Scientist: A tyrosine at the start of a helix marks this largely helical site. The target is the HD domain of symmetrical bis(5'-nucleosyl)-tetraphosphatase from Halalkalibacterium halodurans, and the binder is a nanobody, numbered sequentially.

Target: RYQHTIGVMETAIDLAKLYGADQQKAELAAIFHDYAKFRDKNEMRTLIREKLSQQDILFYGDELLHAPCGAYYVREEVGIEDEDVLQAIRFHTTGRPNMSLLEKIIFLADYIEPN

Starting nanobody: QVQLQESGGGLVQPGGSLRLSCAASGFTFEQLVEYWVRQAPEKGLEWVSTISVKSGNGYYKDSVKGRFTVSRDNAKNTLYLQMNSLKPEDAAQYYCAKLAYYRYGDGGKYTSRTYRGQGTQVTVSS

A model of the two together, with the target as the first chain:
Amino acid sequence: RYQHTIGVMETAIDLAKLYGADQQKAELAAIFHDYAKFRDKNEMRTLIREKLSQQDILFYGDELLHAPCGAYYVREEVGIEDEDVLQAIRFHTTGRPNMSLLEKIIFLADYIEPN
Amino acid sequence: QVQLQESGGGLVQPGGSLRLSCAASGFTFEQLVEYWVRQAPEKGLEWVSTISVKSGNGYYKDSVKGRFTVSRDNAKNTLYLQMNSLKPEDAAQYYCAKLAYYRYGDGGKYTSRTYRGQGTQVTVSS
Repeated sequence: RYQHTIGVMETAIDLAKLYGADQQKAELAAIFHDYAKFRDKNEMRTLIREKLSQQDILFYGDELLHAPCGAYYVREEVGIEDEDVLQAIRFHTTGRPNMSLLEKIIFLADYIEPN
Repeated sequence: QVQLQESGGGLVQPGGSLRLSCAASGFTFEQLVEYWVRQAPEKGLEWVSTISVKSGNGYYKDSVKGRFTVSRDNAKNTLYLQMNSLKPEDAAQYYCAKLAYYRYGDGGKYTSRTYRGQGTQVTVSS
């Protein structure tokens, strides 16, 4: 997972340079994209039920919980409020319609990184 | 035992400077990023600055850009925050934190954890 996160960071930086995206935001989103990966699954399910709008995530197994919960925890525990960064974290596993350039970069970097 | 110890806080007048230090000990894991957050009384946690351990690049909340500089001394395993042109709104308890990853088992599995110190107080008074 550590090598995966490093791989995502490097890929996101390269893609940001190639496509003219904000490199600082790309690195921040990559650093924190898996922030909630190892958080307790029941805690995350409770968070989604009580605080998040993406209720459909609850029905797709445990693998999709950490992206939306991670965006919440990064805001609440780290204090990052940049919405571009938070949305890139939030949608990095599933994507969404009409993704921003930054969201596309993080989604793709997570998918294609070599580790 | 893993510890983060902040120091360097204190009382300054507006426009003054402080340098915060965060000494790390007991870390036997890979660290990806180190960051500073702050909390004023009865307010939420506010991100201040991040340094990437790999790249060495610093990243800043807009309200502190140009006034604060994050840096690291790898030999001392110490994170710094240089704070210049301090304003009353910068008064807060400042914490350093590290996002660390550990490898476990033979299969290259990972877990991650955030560590945070007990903080150091910065007070700015006219």

How do they meet?

Colleague: Every structure and outcome here is computed, with nothing measured in a lab. In CDR1, Glu30 and Leu32 rest on that target tyrosine, Tyr2, while Val33 meets target Ile31 and Phe32. Framework Trp47 lies against target Leu28 and Val78 through Ile80. In CDR2, Ser52 and Tyr59 hydrogen-bond to target Glu27, and CDR3's Leu99 touches target Tyr35.

Scientist: Is valine in place of binder Thr111 a gain or a loss for binding?

Colleague: Seemingly neither; the prediction is a wash. Either side chain at this CDR3 position only grazes target Phe38. The starting design remains our baseline, the best so far.

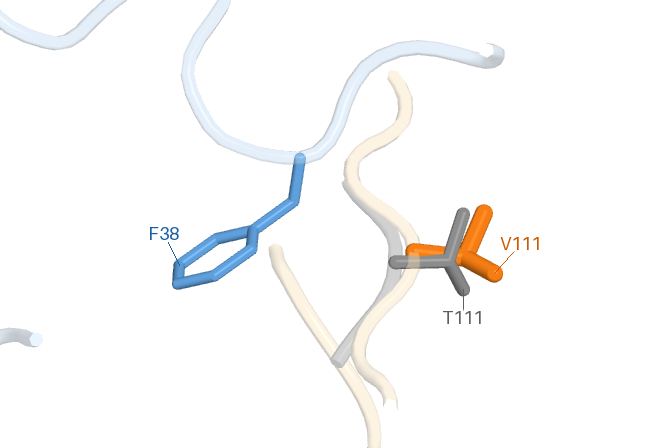
Valine (new, orange) in place of binder Thr111 (old, gray, overlaid on the new pose), beside target Phe38 (blue). Only one of the repeated predictions is pictured each time, with dashes for its possible hydrogen bonds; a bond that most other predictions lack is treated as absent in the text.

Scientist: Is binding better with that valine plus aspartate in place of Lys54 and glutamate in place of Ser112?

Colleague: No, it's probably worse, as modelled. In CDR2, Asp54 hydrogen-bonds to target Tyr2 but gives up lysine's salt bridge to target Glu10. Glu112 loses a faint touch on target Phe38, and Val111 stays peripheral. The added negative charge may suit this acidic site poorly, though neither acid is tried alone.

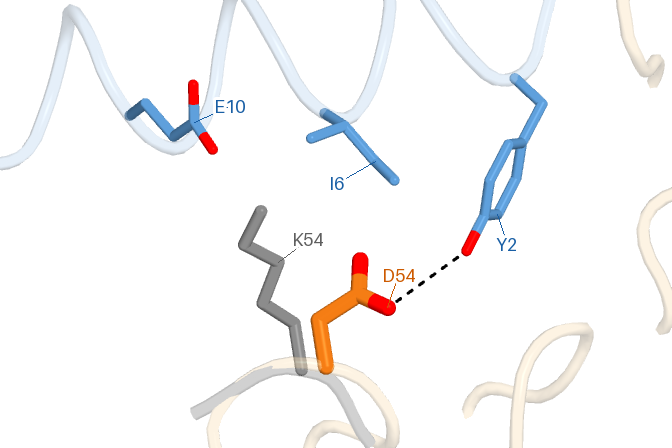
Aspartate in place of binder Lys54, with target Tyr2, Ile6 and Glu10.

Scientist: Say we put leucine in place of Glu30 and alanine in place of Gln31. Gain, loss or no real change?

Colleague: No real change is predicted. Leu30 leans on target Tyr2 as glutamate does, and its CDR1 neighbour still only brushes that ring.

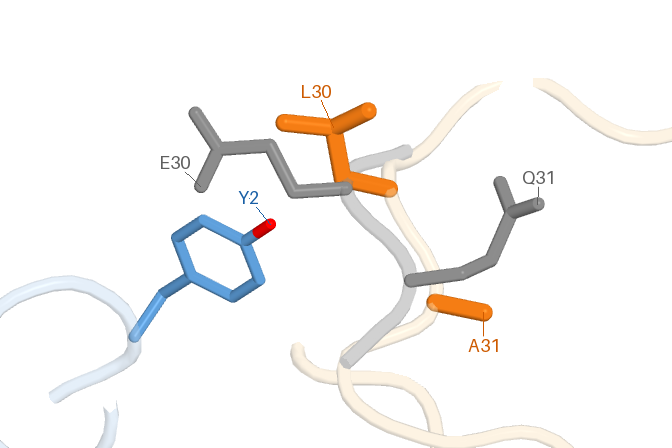
Leucine and alanine in place of binder Glu30 and Gln31, with target Tyr2.

Scientist: Is binding diminished with lysine in place of Glu30, isoleucine in place of Leu32 and threonine in place of Ser55?

Colleague: No, it's computed to be about the same. Lys30 keeps the contact with target Tyr2 despite the reversed charge. Ile32 holds that ring too but leaves target Thr5 and Ile6, while Thr55 skims target Met9 instead of Glu27.

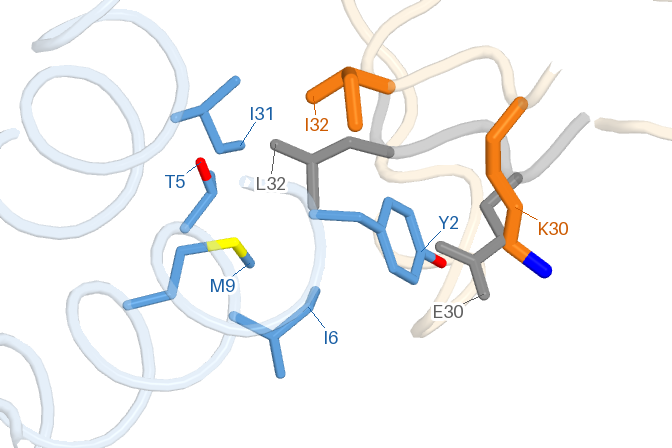
Isoleucine and lysine in place of binder Leu32 and Glu30, with target Tyr2, Thr5 and Ile6.

Scientist: How do you view a candidate with methionine in place of Glu30, tryptophan in place of Val33 and glycine in place of Tyr101?

Colleague: As a large predicted loss. It cannot be placed reliably, so its new contacts are unknown. Tryptophan may crowd target Ile31 and Phe32, where valine fits, and glycine removes the CDR3 ring that meets target Arg1, but the blame can't be divided.

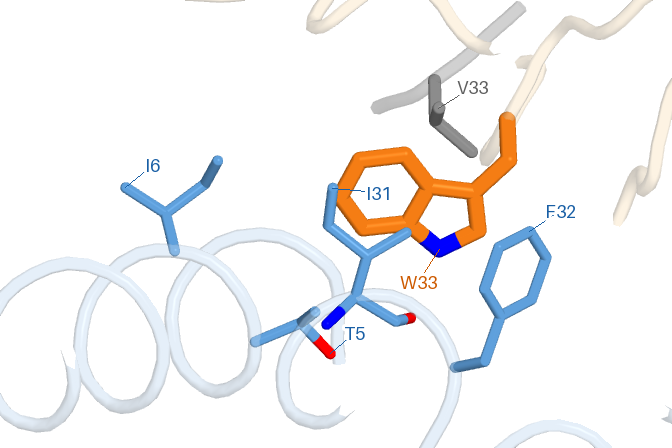
Tryptophan in place of binder Val33, with target Ile31 and Phe32.

Scientist: Is binding better with phenylalanine in place of Glu30 and tyrosines in place of Leu32 and Ser52?

Colleague: Not better; essentially unchanged in the prediction. Phe30 stays on target Tyr2. Tyr32 keeps target Thr5 and hydrogen-bonds to the backbone of target Ile31, while Tyr52 trades the bond to target Glu27 for contact with Met9. These exchanges may cancel.

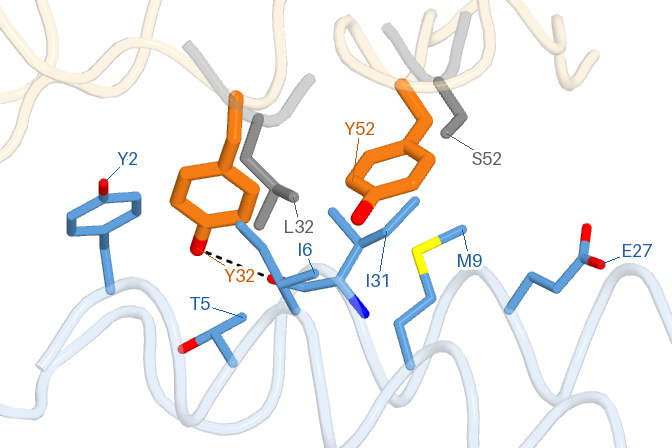
Tyrosines in place of binder Leu32 and Ser52, with target Thr5, Met9, Glu27 and Ile31.

Scientist: Suppose tyrosine in place of Ser52 is the only edit. Gain, loss or neither?

Colleague: Probably a loss, as computed. Serine's hydrogen bond to target Glu27 goes, and no dependable pose emerges. A large ring here may be tolerated only alongside other edits, as in the previous candidate.

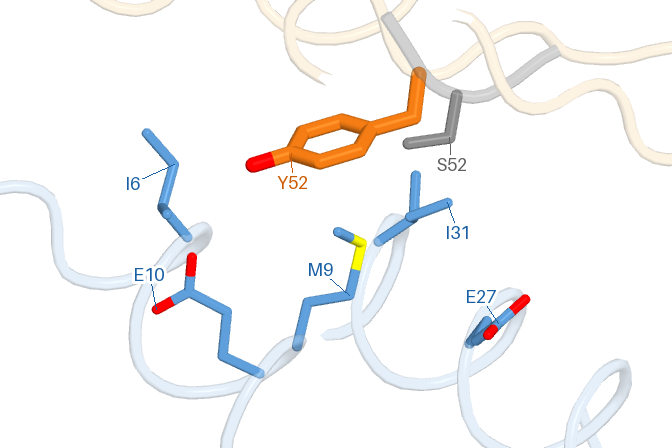
Tyrosine in place of binder Ser52, with target Met9 and Glu27.

Scientist: Is binding diminished with alanine in place of Val33?

Colleague: No; it's predicted to be greatly enhanced. Ala33 keeps target Ile31 but releases Phe32, which binder Leu99 now reaches, and binder Asn57 gains a hydrogen bond to target Glu27. Trimming the branched side chain plausibly lets the neighbouring loops settle closer. This becomes the baseline.

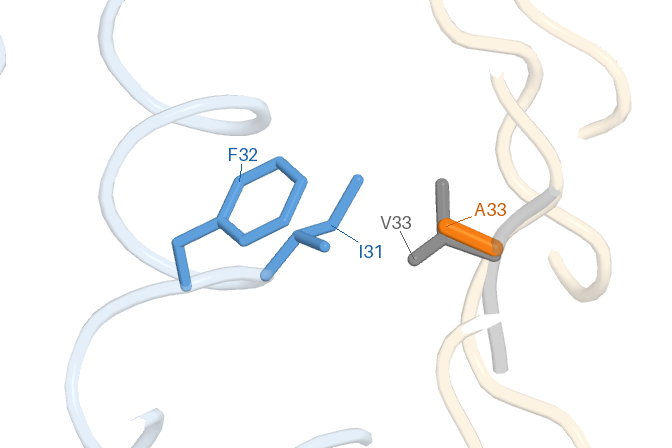
Alanine in place of binder Val33, with target Ile31 and Phe32.

Scientist: Would you call isoleucine in place of Leu32, arginine in place of Gly107 and valine in place of Thr111 a gain or a loss?

Colleague: A slight predicted gain, and all three carry forward. Ile32 adds target Ile31 to its contacts with Tyr2 and Thr5. In CDR3, position 107 still makes no lasting contact, and Val111 grazes target Phe38. The extra hydrophobic packing may help, but isoleucine isn't isolated, and its earlier combination is neutral.

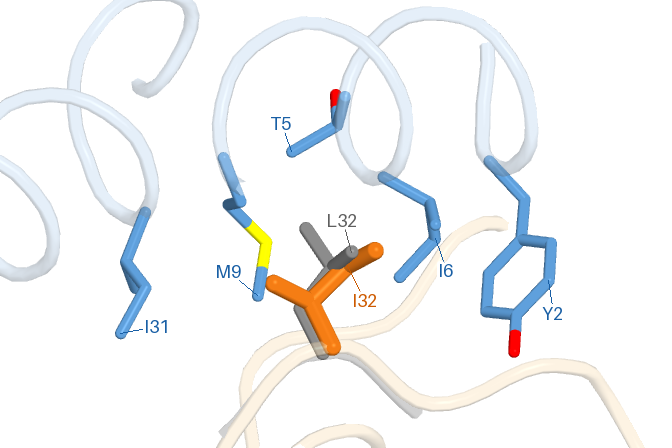
Isoleucine in place of binder Leu32, with target Tyr2, Thr5 and Ile31.

Scientist: Is binding better with aspartate in place of Lys109, or not?

Colleague: Not better; it's modelled as about level. Neither residue at this CDR3 position steadily engages the target, which may be why the charge matters little.

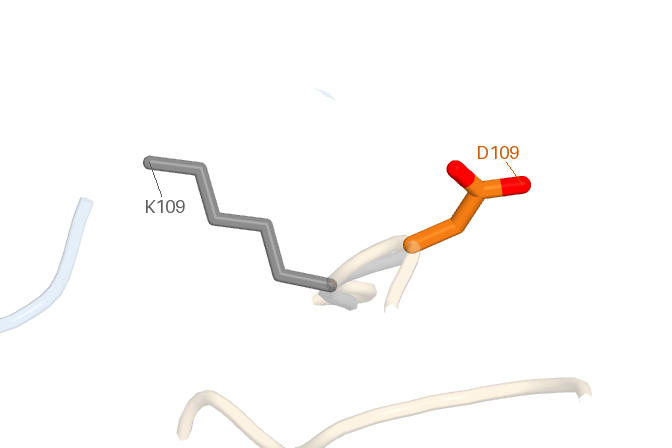
Aspartate in place of binder Lys109, the old binder overlaid on the new pose, with no target residue close enough to draw.

Scientist: Say we put tryptophan in place of Leu99, tyrosine in place of Arg103 and isoleucine in place of Lys109. Any change?

Colleague: No real change is expected, so the baseline stays. Trp99 keeps target Phe32 and Tyr35 and swaps Ile31 for Asp34, suggesting room for bulk but little reward. The other two positions stay clear of the interface.

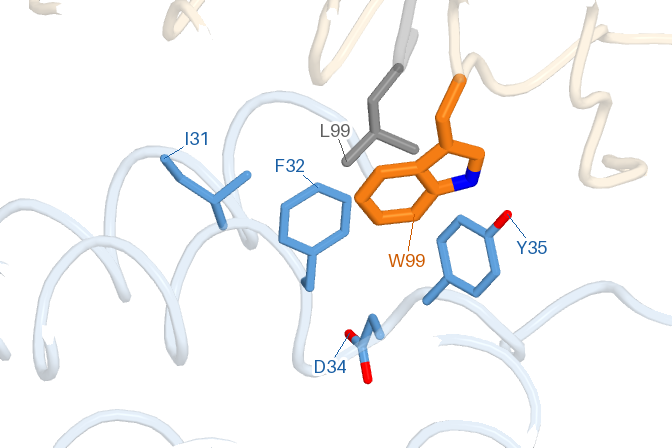
Tryptophan in place of binder Leu99, with target Ile31, Phe32, Asp34 and Tyr35.

Scientist: Is binding diminished with serine in place of Tyr59 and methionine in place of Lys109?

Colleague: No; predicted binding is enhanced, and both join the baseline. Ser59 gives up tyrosine's packing and hydrogen bond with target Glu27 but stays against target Gln24, which now bonds to the backbone of binder Gly58. Met109 finds no steady partner, so I suspect the smaller serine lets CDR2 approach, though the edits aren't separated.

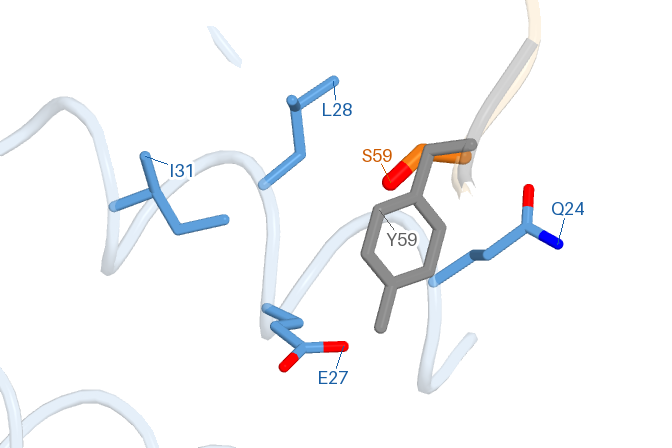
Serine in place of binder Tyr59, with target Gln24 and Glu27.

Scientist: Gain or loss, in your view, for leucine in place of binder Tyr35, methionine in place of Leu99 and glutamate in place of Arg113?

Colleague: A predicted loss. Leu35 scarcely reaches target Phe32 and Val78, which the tyrosine covers, while Met99 preserves leucine's contacts. Unlike the unengaged arginine, Glu113 hydrogen-bonds to target Tyr35, but it also presses against target Glu77. Lost packing, charge repulsion or both could be responsible.

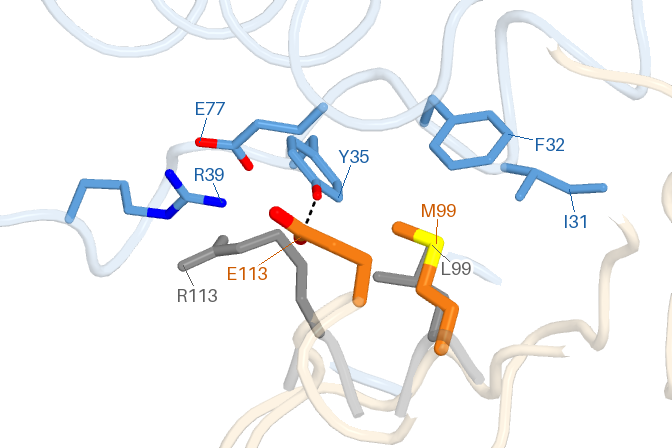
Methionine and glutamate in place of binder Leu99 and Arg113, with target Phe32, Tyr35 and Glu77.

Scientist: Is binding better with arginine in place of Lys54 and tyrosine back in place of Ser59?

Colleague: No, it's modelled as worse. Arg54 stays on target Ile6 and adds a salt bridge to Glu10, and Tyr59 regains target Glu27, yet binder Gly58 loses its bond to target Gln24. That fits a preference for a small residue at 59, although arginine could contribute.

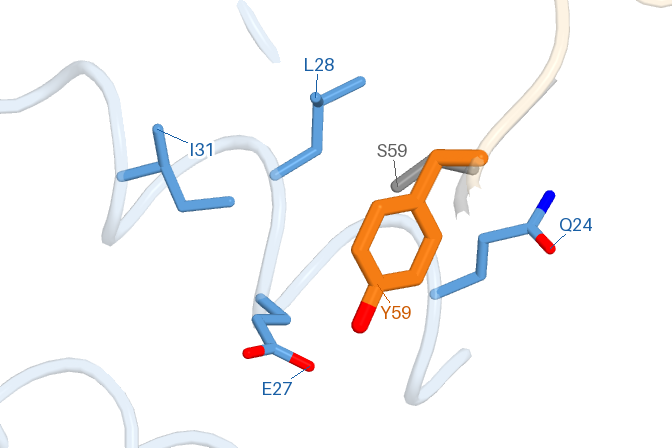
Tyrosine in place of binder Ser59, with target Gln24 and Glu27.

Scientist: Say a candidate has arginine in place of Thr50, histidine in place of Ser55 and phenylalanine in place of Leu99. Gain, loss or neither?

Colleague: A large computed loss, with no trustworthy pose. In the baseline, Thr50 sits on target Leu28, Ser55 bonds to target Glu27, and Leu99 covers target Ile31, Phe32 and Tyr35. Since position 99 accepts tryptophan in another combination, crowding in CDR2 is my tentative explanation.

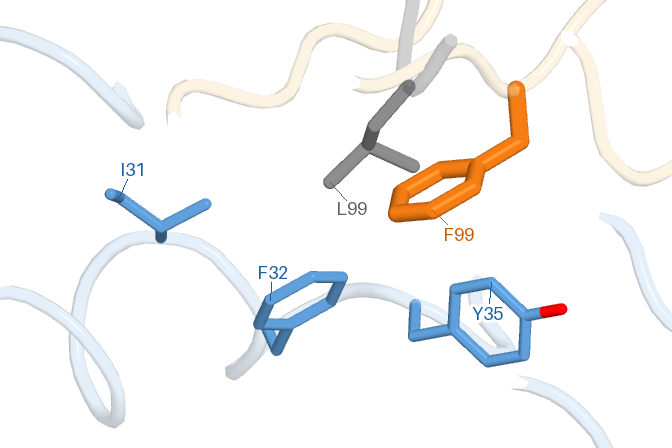
Phenylalanine in place of binder Leu99, with target Ile31, Phe32 and Tyr35.

Scientist: Is binding diminished with aspartate in place of Gln31?

Colleague: No, it's predicted to be much the same, and the baseline stands. Both side chains merely brush target Tyr2, and the contact shifts elsewhere apparently balance.

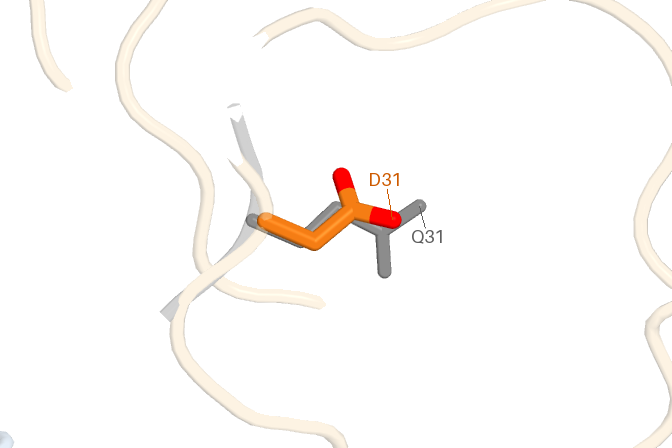
Aspartate in place of binder Gln31, with no target residue close enough to draw.

Scientist: Which design comes out best overall?

Colleague: The one carrying Ile32, Ala33, Ser59, Arg107, Met109 and Val111. Its predicted binding is far better than the starting design's, with moderate confidence in the interface.

Its sequence: QVQLQESGGGLVQPGGSLRLSCAASGFTFEQIAEYWVRQAPEKGLEWVSTISVKSGNGSYKDSVKGRFTVSRDNAKNTLYLQMNSLKPEDAAQYYCAKLAYYRYGDRGMYVSRTYRGQGTQVTVSS

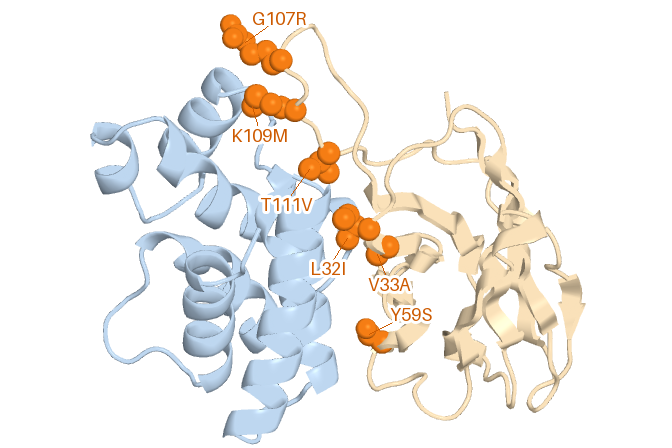
The whole final complex, target pale blue and binder pale orange, with side chains that differ from the start as orange spheres.

Scientist: So what does this target want from a binder?

Colleague: The predictions favor close hydrophobic packing around target Ile31 and Phe32. The clearest lesson is a small alanine at binder position 33. Around it sit an aliphatic Ile32, an aromatic Tyr35 and a hydrophobic residue at 99. Framework Leu45 and Trp47 cover the patch around target Val78, though neither is varied, and binder Tyr101 lies against target Arg1, Tyr2 and Phe38.

In CDR2, they favor compact polar residues: Ser52, Ser55 and Asn57 hydrogen-bond to target Glu27, while Ser59 and the Gly58 backbone meet target Gln24. Binder positions 30, 31 and 109 tolerate varied chemistry.

Mostly from combined edits, they suggest avoiding bulk at binder positions 33, 50, 52, 55 and 59, losing the rings at 35 and 101, and placing acidic side chains near target Glu10 or Glu77.